Mutating a minibinder against a helix-turn-helix transcriptional regulator

A histidine, whose ring can both pack against nonpolar groups and form hydrogen bonds, marked the largely helical site considered here. It belonged to the target, a helix-turn-helix transcriptional regulator from Betaproteobacteria.

The target sequence, possibly a single domain of the protein: MPKKRPALICSDGHQARQLRHQLAMKQDEFWARIAVKQSAGSRYESDTNPLPIHVACMLHIAYGPSARAQKLVEWLRQSKTD

The starting binder, 73 residues long: MISEEELSEETLKEAMIIILIAAIKEKFKESGPKEALEFFEEVLDGLDDGVARELAEELSEEIRELIEEEENN

The two are predicted to dock like this:
């Protein structure tokens, strides 16, 4: 049974918006780093669309502390094995 | 432990592939291959067009392997 998923640095679009503001990044710049369209990112930030789990994971890896990102990657790799 | 020294584009792309494969595997286990492919298509719709093309090729290989593993079980 896989371990519990590490807590993500952003669990919803409002937290992603807060993170972007903390980093002083423009919307297109912030979302492009994880290959998300600016228009999709805008919808996540406004709660027009819920933040998908894979996007939340990509944010964690791209912007989170390295040690936490590594733990998430390890957890994801365990999910791949059967 | 470190602030980002700017993940290389290559490293970030590799991490994205791992993340997406794990998410698609979860959908596959929950709902089968059809629902997993629909999820894959939704993922690609949200990605930047240039990057989406590169990732779609790599993800398609991984998804095809996943489907083949399922059929061998």

All structures and changes in binding described here were computed, not measured. Each variant carried mutations in the binder and was compared with its parent, the best design up to that point.

1. Methionine 16 to aspartate and phenylalanine 39 to glutamine altered the first and second helices of the starting binder, which had no reliable placement on the target and thus no assignable contacts. The pair made predicted binding worse. The variant also lacked a placement, so contacts could not explain the loss, though giving up hydrophobic side chains may have contributed.

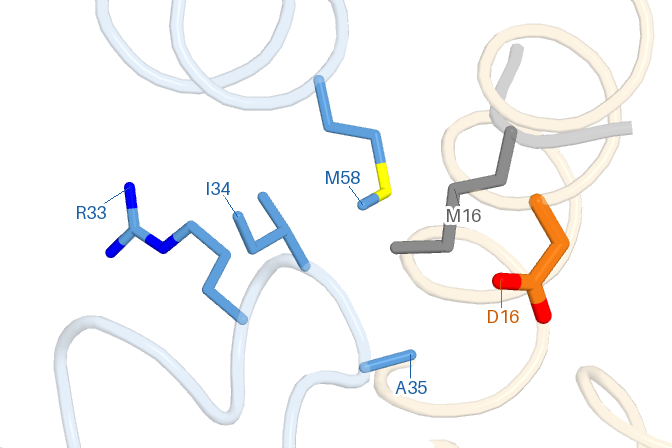
Methionine 16 to aspartate, with the old side chain gray, the new one orange, and target Arg33, Ile34, Ala35 and Met58 blue. Only one of the repeated predictions is pictured each time, with dashes for its possible hydrogen bonds; the text follows the consensus of the predictions, so the two can differ.

2. Glutamate 4 to lysine changed a loop, while isoleucine 19 to phenylalanine and alanine 22 to serine changed the first helix, all at positions without known partners. With these mutations, the modelled complex stayed about as strong as before. No dependable binding arrangement emerged.

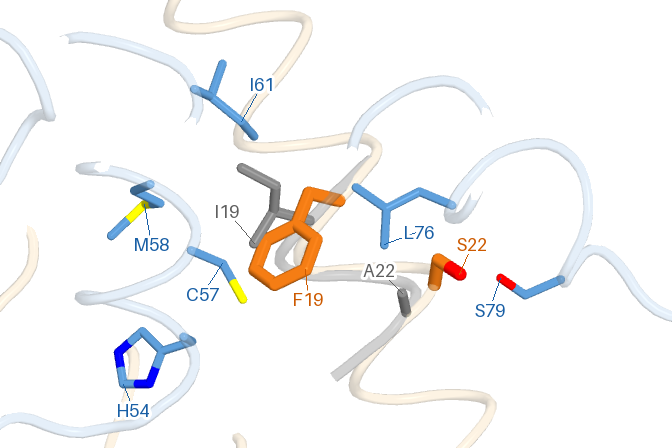
Isoleucine 19 to phenylalanine and alanine 22 to serine, with target His54, Cys57, Met58 and Leu76.

3. Glutamate 4 to phenylalanine and aspartate 48 to asparagine removed negative charges from loop positions whose contacts were unknown. Predicted engagement of the target persisted essentially unchanged, and the binder's position remained uncertain.

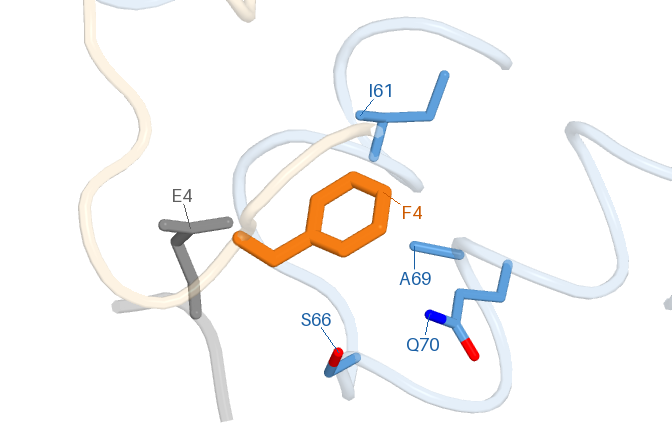
Glutamate 4 to phenylalanine, with the old binder overlaid on the new pose beside target Ile61, Ser66, Ala69 and Gln70.

4. Glutamate 4 to lysine reversed a charge, and leucine 47 to isoleucine moved a side-chain branch, both in loops with no established contacts. The binder was predicted to bind much as before, still without a settled orientation.

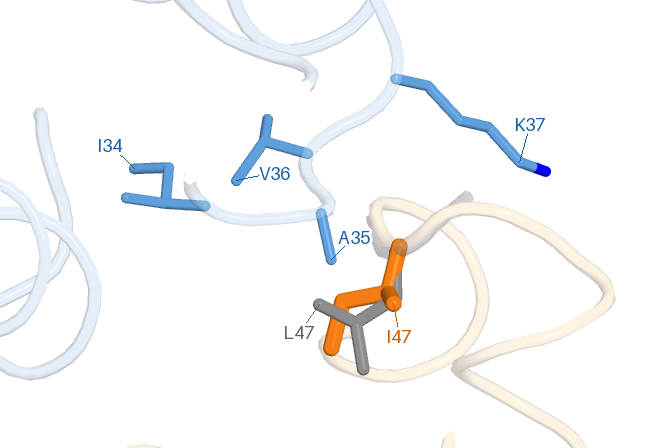
Leucine 47 to isoleucine, with target Ile34, Ala35, Val36 and Lys37.

5. Lysine 25 to tryptophan and valine 43 to histidine put rings into the first and second helices of the unplaced parent. Owing to the pair, the computed complex weakened. There was no trustworthy interface from which to read a cause.

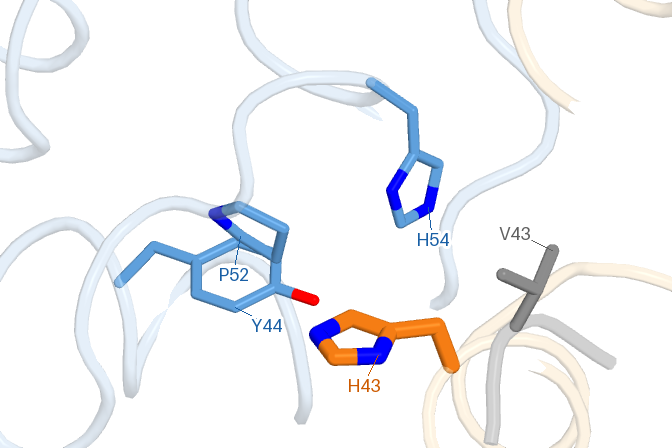
Valine 43 to histidine, with target Tyr44, Pro52 and His54.

6. Isoleucine 19 to threonine and alanine 23 to lysine made the first helix more polar, while leucine 47 to phenylalanine enlarged a loop residue. None had defined partners. Predicted engagement waned, and with docking still uncertain, the reason stayed open.

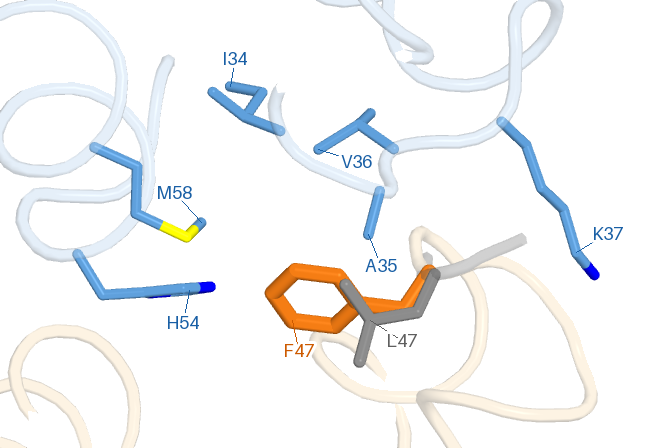
Leucine 47 to phenylalanine, with target Ile34, Val36, His54 and Met58.

7. Glutamate 26 to isoleucine, aspartate 48 to serine and valine 51 to leucine affected the first helix, a loop and the third helix, again without known contacts. Together they made little difference to predicted binding, and the placement remained unresolved.

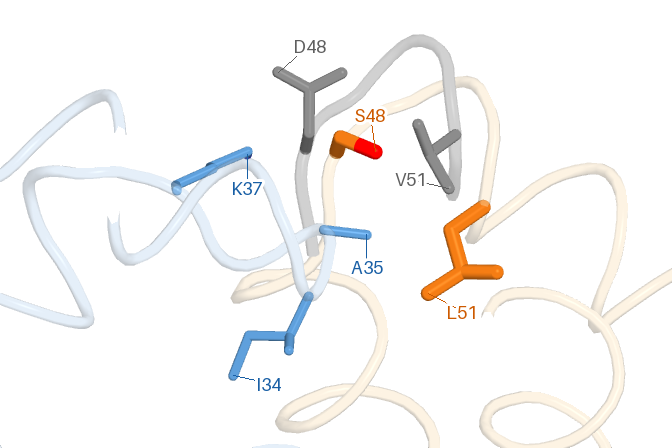
Aspartate 48 to serine and valine 51 to leucine, with target Ile34, Ala35 and Lys37.

8. Leucine 7 to alanine, in a loop, and leucine 12 to glutamate, in the first helix, removed hydrophobic bulk of unknown role. As a result, the modelled complex weakened. No reliable contacts accounted for this, and the starting design remained the parent.

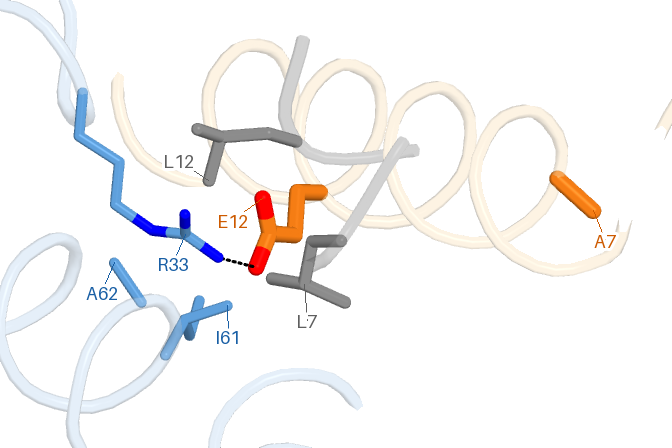
Leucine 12 to glutamate and leucine 7 to alanine, with target Arg33, Ile61 and Ala62.

9. Leucine 12 to phenylalanine and glycine 46 to aspartate changed first- and second-helix residues that had no assigned partners. Predicted engagement intensified, and this variant became the parent. A defined interface appeared, with binder Phe12 resting against target Ile34, Met58 and Ile61. Binder Asp46 formed a salt bridge with target Arg43, a hydrogen bond with Tyr44 and a backbone-to-backbone hydrogen bond with Lys37, and lay against Ala40. An aromatic anchor and a polar one plausibly fixed the orientation, although their contributions could not be separated.

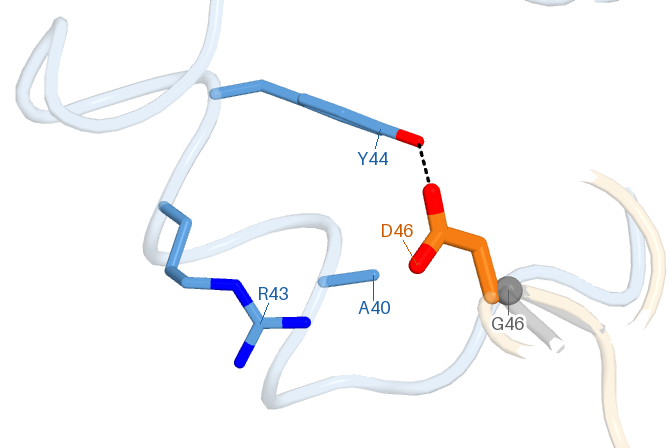
Glycine 46 to aspartate, with target Ala40, Arg43 and Tyr44.

10. Isoleucine 2 to glutamine changed a loop residue with no lasting target contact, and leucine 20 to lysine replaced a first-helix residue lying against target His54. The pair made predicted binding far worse. The defined placement vanished, perhaps because a charged side chain suited the histidine's surroundings poorly.

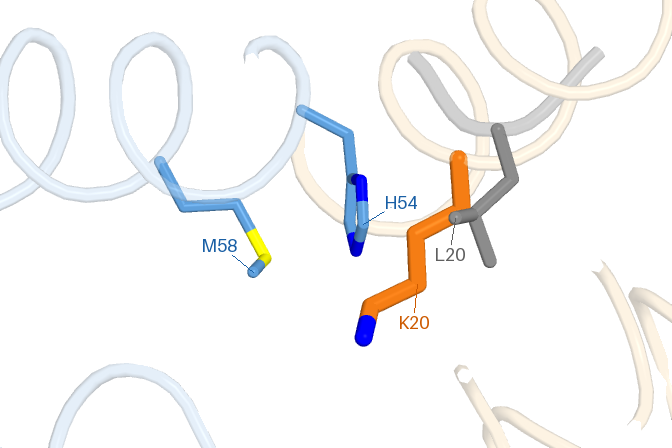
Leucine 20 to lysine, with target His54 and Met58.

11. Valine 43 to asparagine and aspartate 46 to tryptophan both fell in the second helix. The valine had touched target His54, and the aspartate had engaged target Lys37, Ala40, Arg43 and Tyr44. Owing to these mutations, the computed complex weakened greatly and lost its clear arrangement. Tryptophan could not supply the salt bridge, a likely cause, though the polar asparagine may also have hurt.

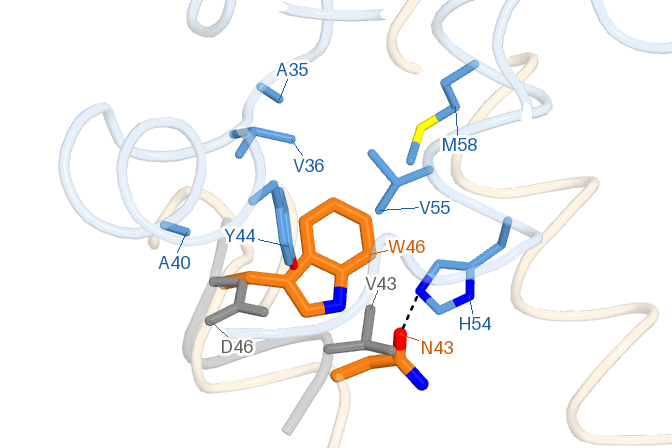
Aspartate 46 to tryptophan and valine 43 to asparagine, with target Ala40, Tyr44, His54 and Met58.

12. Isoleucine 19 to alanine and valine 43 to alanine trimmed side chains that both met target His54. The isoleucine had also reached target Cys57, Met58 and Leu76. Modelled engagement intensified, and both mutations were kept. Binder Ala19 still lay against His54, which Ala43 only grazed. Elsewhere, binder Thr11, Glu14 and Ala15 gained packing against target Val73, Arg77 and Met58, respectively. Less bulk probably let the first helix settle more fully onto the target.

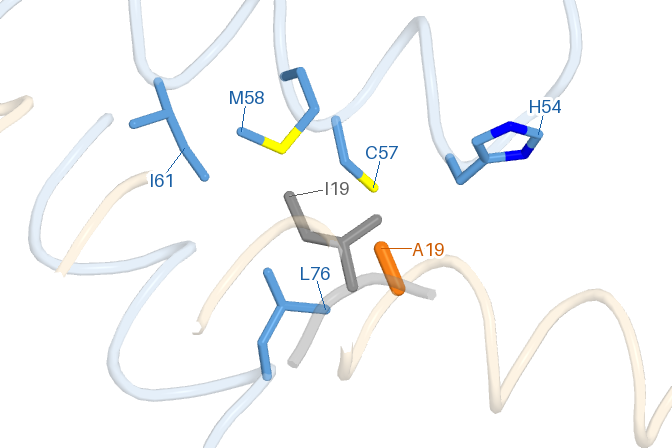
Isoleucine 19 to alanine, with target His54, Cys57, Met58, Ile61 and Leu76.

13. Glutamate 14 to tyrosine replaced a first-helix residue that packed against target Arg77 and formed a salt bridge with it. Aspartate 45 to glutamate lengthened a second-helix residue with a backbone hydrogen bond to target Lys37. The pair made the binder's expected affinity worse. That hydrogen bond survived, but Tyr14 merely brushed target Arg77 and Lys80. Binder Ala19 gained target Leu76, while binder Thr11 left target Val73. The lost charge pairing seemed the likeliest cause.

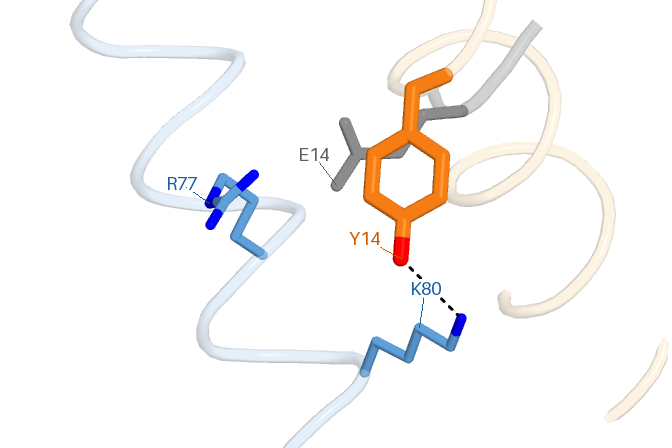
Glutamate 14 to tyrosine, with target Arg77 and Lys80.

14. Methionine 16 to leucine and alanine 22 to isoleucine, in the first helix, came with glutamate 71 to arginine in the third. Only the methionine had held a steady contact, with target Met58. Owing to the set, the predicted complex strengthened, giving a new parent. Binder Leu16 kept that contact, Ile22 reached target Trp75, and Arg71 found no lasting partner. Binder Ala19 gained target Cys57, while binder Thr11 and Leu47 lost target Val73 and Val36. Added hydrophobic packing on the tryptophan was a plausible, unproven source of the gain.

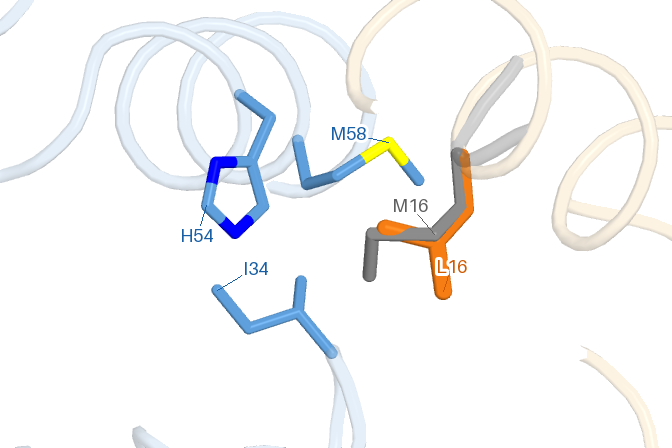
Methionine 16 to leucine, with target Ile34, His54 and Met58.

15. Alanine 19 to valine, alanine 23 to serine and alanine 43 to serine all lay near target His54. Binder Ala19 had packed against it and target Cys57, the other two had skimmed it, and Ala23 had also grazed target Ile53. Predicted engagement waned. Binder Val19 added target Leu76 and binder Leu47 regained target Val36, but the serines made only marginal contact and binder Ile22 left target Trp75. Valine may have propped the helix away, or the hydroxyls may have lacked partners.

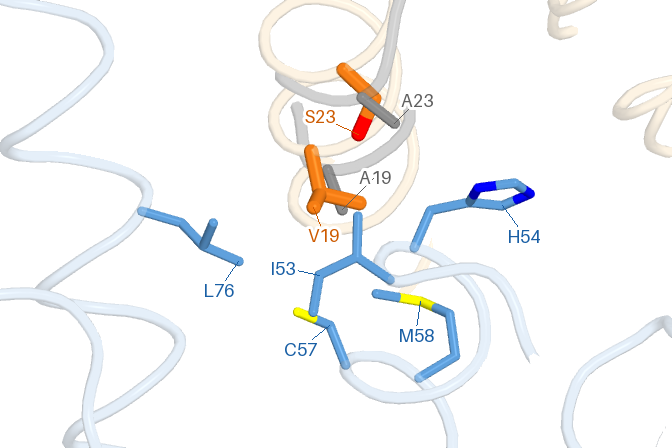
Alanine 19 to valine and alanine 23 to serine, with target Ile53, His54, Cys57 and Leu76.

16. Alanine 15 to leucine enlarged a first-helix residue touching target Met58, while glutamate 30 to alanine changed one with no steady partner. These mutations made predicted binding better and were carried forward. Binder Leu15 spanned target Met58, Ile61 and Val73, although binder Glu14 and Ala19 lost packing against target Arg77 and Cys57. Filling this hydrophobic patch probably outweighed those losses, but the leucine was never tested alone.

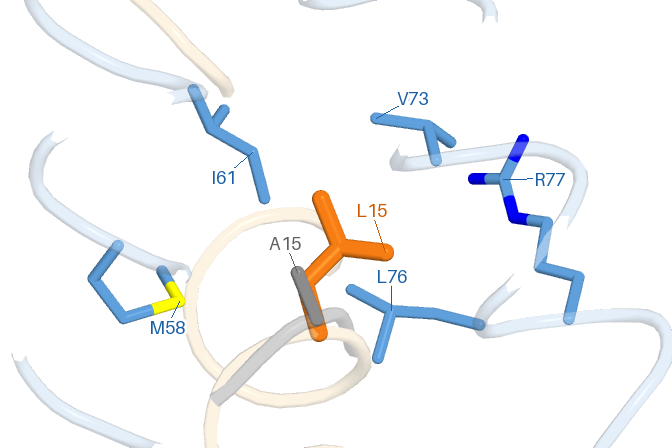
Alanine 15 to leucine, with target Met58, Ile61, Val73, Leu76 and Arg77.

17. Alanine 19 to proline and phenylalanine 39 to tyrosine replaced residues resting on target His54, the phenylalanine also on target Pro52. With both, the modelled complex weakened sharply. Binder Pro19 touched target His54, Cys57 and Leu76, but Tyr39 scarcely reached the phenylalanine's partners, and binder Leu15 and Ile22 lost target Met58 and Trp75. Proline, which lacks a backbone hydrogen-bond donor, may have distorted the first helix, and the added hydroxyl may have displaced the ring.

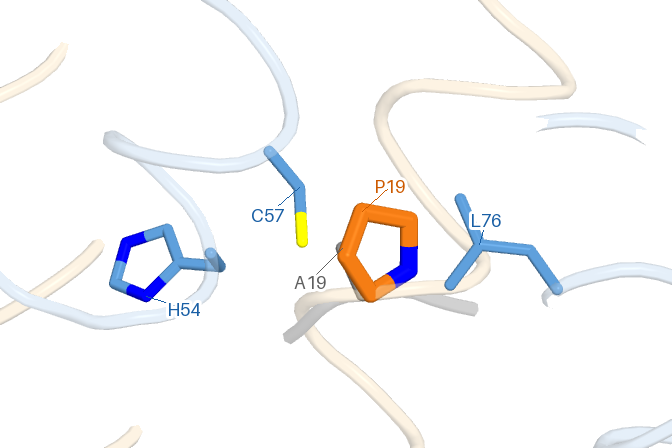
Alanine 19 to proline, with target His54, Cys57 and Leu76.

18. Glutamate 4 to valine changed a loop residue that brushed target Arg33, and lysine 13 to histidine changed a first-helix residue without a regular contact. Computed engagement persisted about unchanged, so the parent was retained. Binder Val4 settled against target Arg33 and Ala62, while His13 stayed unengaged. Packing from this loop apparently added little.

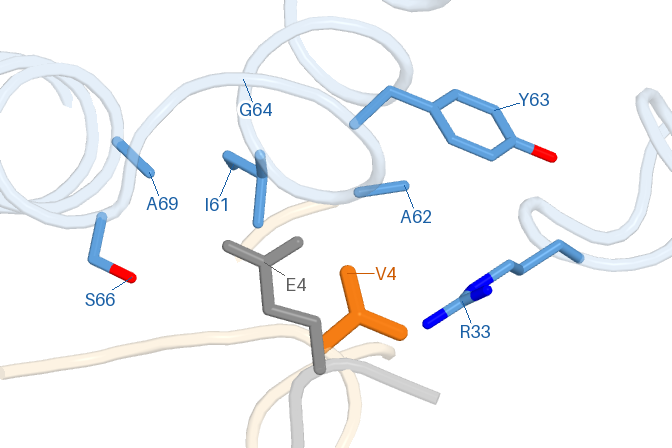
Glutamate 4 to valine, with target Arg33, Ile61, Ala62 and Tyr63.

19. Glutamate 5 to glutamine altered a loop residue with no persistent partner, and leucine 20 to glutamine replaced one packed against target His54. The pair made predicted binding far worse. Yet binder Gln20 still packed against the histidine and added a hydrogen bond to it, and binder Ile22 gained target Ser79, so contacts alone did not explain the loss. Together with the lysine in variant 10, this suggested that position 20 needed a nonpolar side chain, perhaps because polar groups are costly to bury.

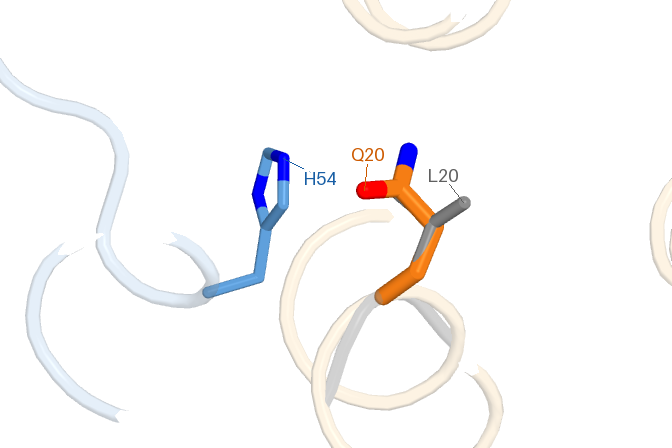
Leucine 20 to glutamine, with target His54.

The best design overall was variant 16, which accumulated the mutations of variants 9, 12, 14 and 16. It was predicted to bind far better than the starting design, through a confidently modelled interface.

Its sequence: MISEEELSEETFKELLIIALIIAIKEKFKASGPKEALEFFEEALDDLDDGVARELAEELSEEIRELIEEERNN

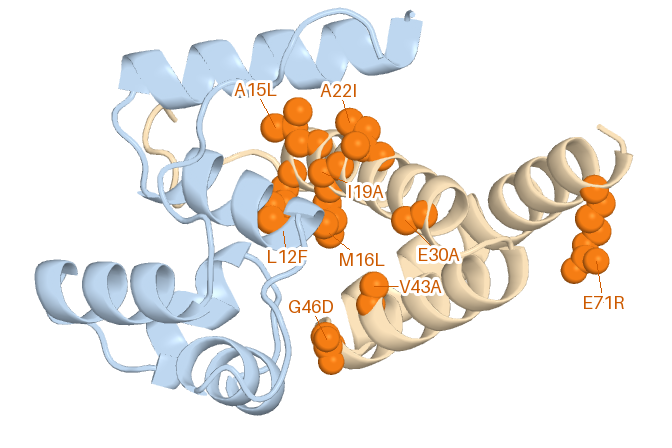
The whole final complex, with the target pale blue, the binder pale orange and side chains that differ from the start as orange spheres.

The predictions favored a hydrophobic face on the binder's first helix. Binder Phe12, Leu15 and Leu16 gathered around target Met58, with Phe12 extending to target Ile34 and Ala35, and Leu15 to target Ile61 and Val73. Binder Ile18 lay along target Leu76, Arg77 and Lys80, and binder Ile22 met target Trp75. Around target His54, the favored arrangement combined the binder's large nonpolar Leu20 and Phe39 with small alanines at 19, 23 and 43.

The predictions also favored acidic side chains opposite the target's positive charges: binder Asp46 at target Arg43 and neighboring Tyr44, Glu14 at target Arg77, and Asp49 at target Lys37. Backbone hydrogen bonds tied binder Asp45, Asp46 and Asp48 to the target loop bearing Ala35 and Lys37.

Because mutations always came in groups, the cautions remained inferences. The predictions argued against polar replacements around target His54, especially at binder position 20, against extra bulk or proline at 19, and against trading the acids at 14 and 46 for aromatic rings.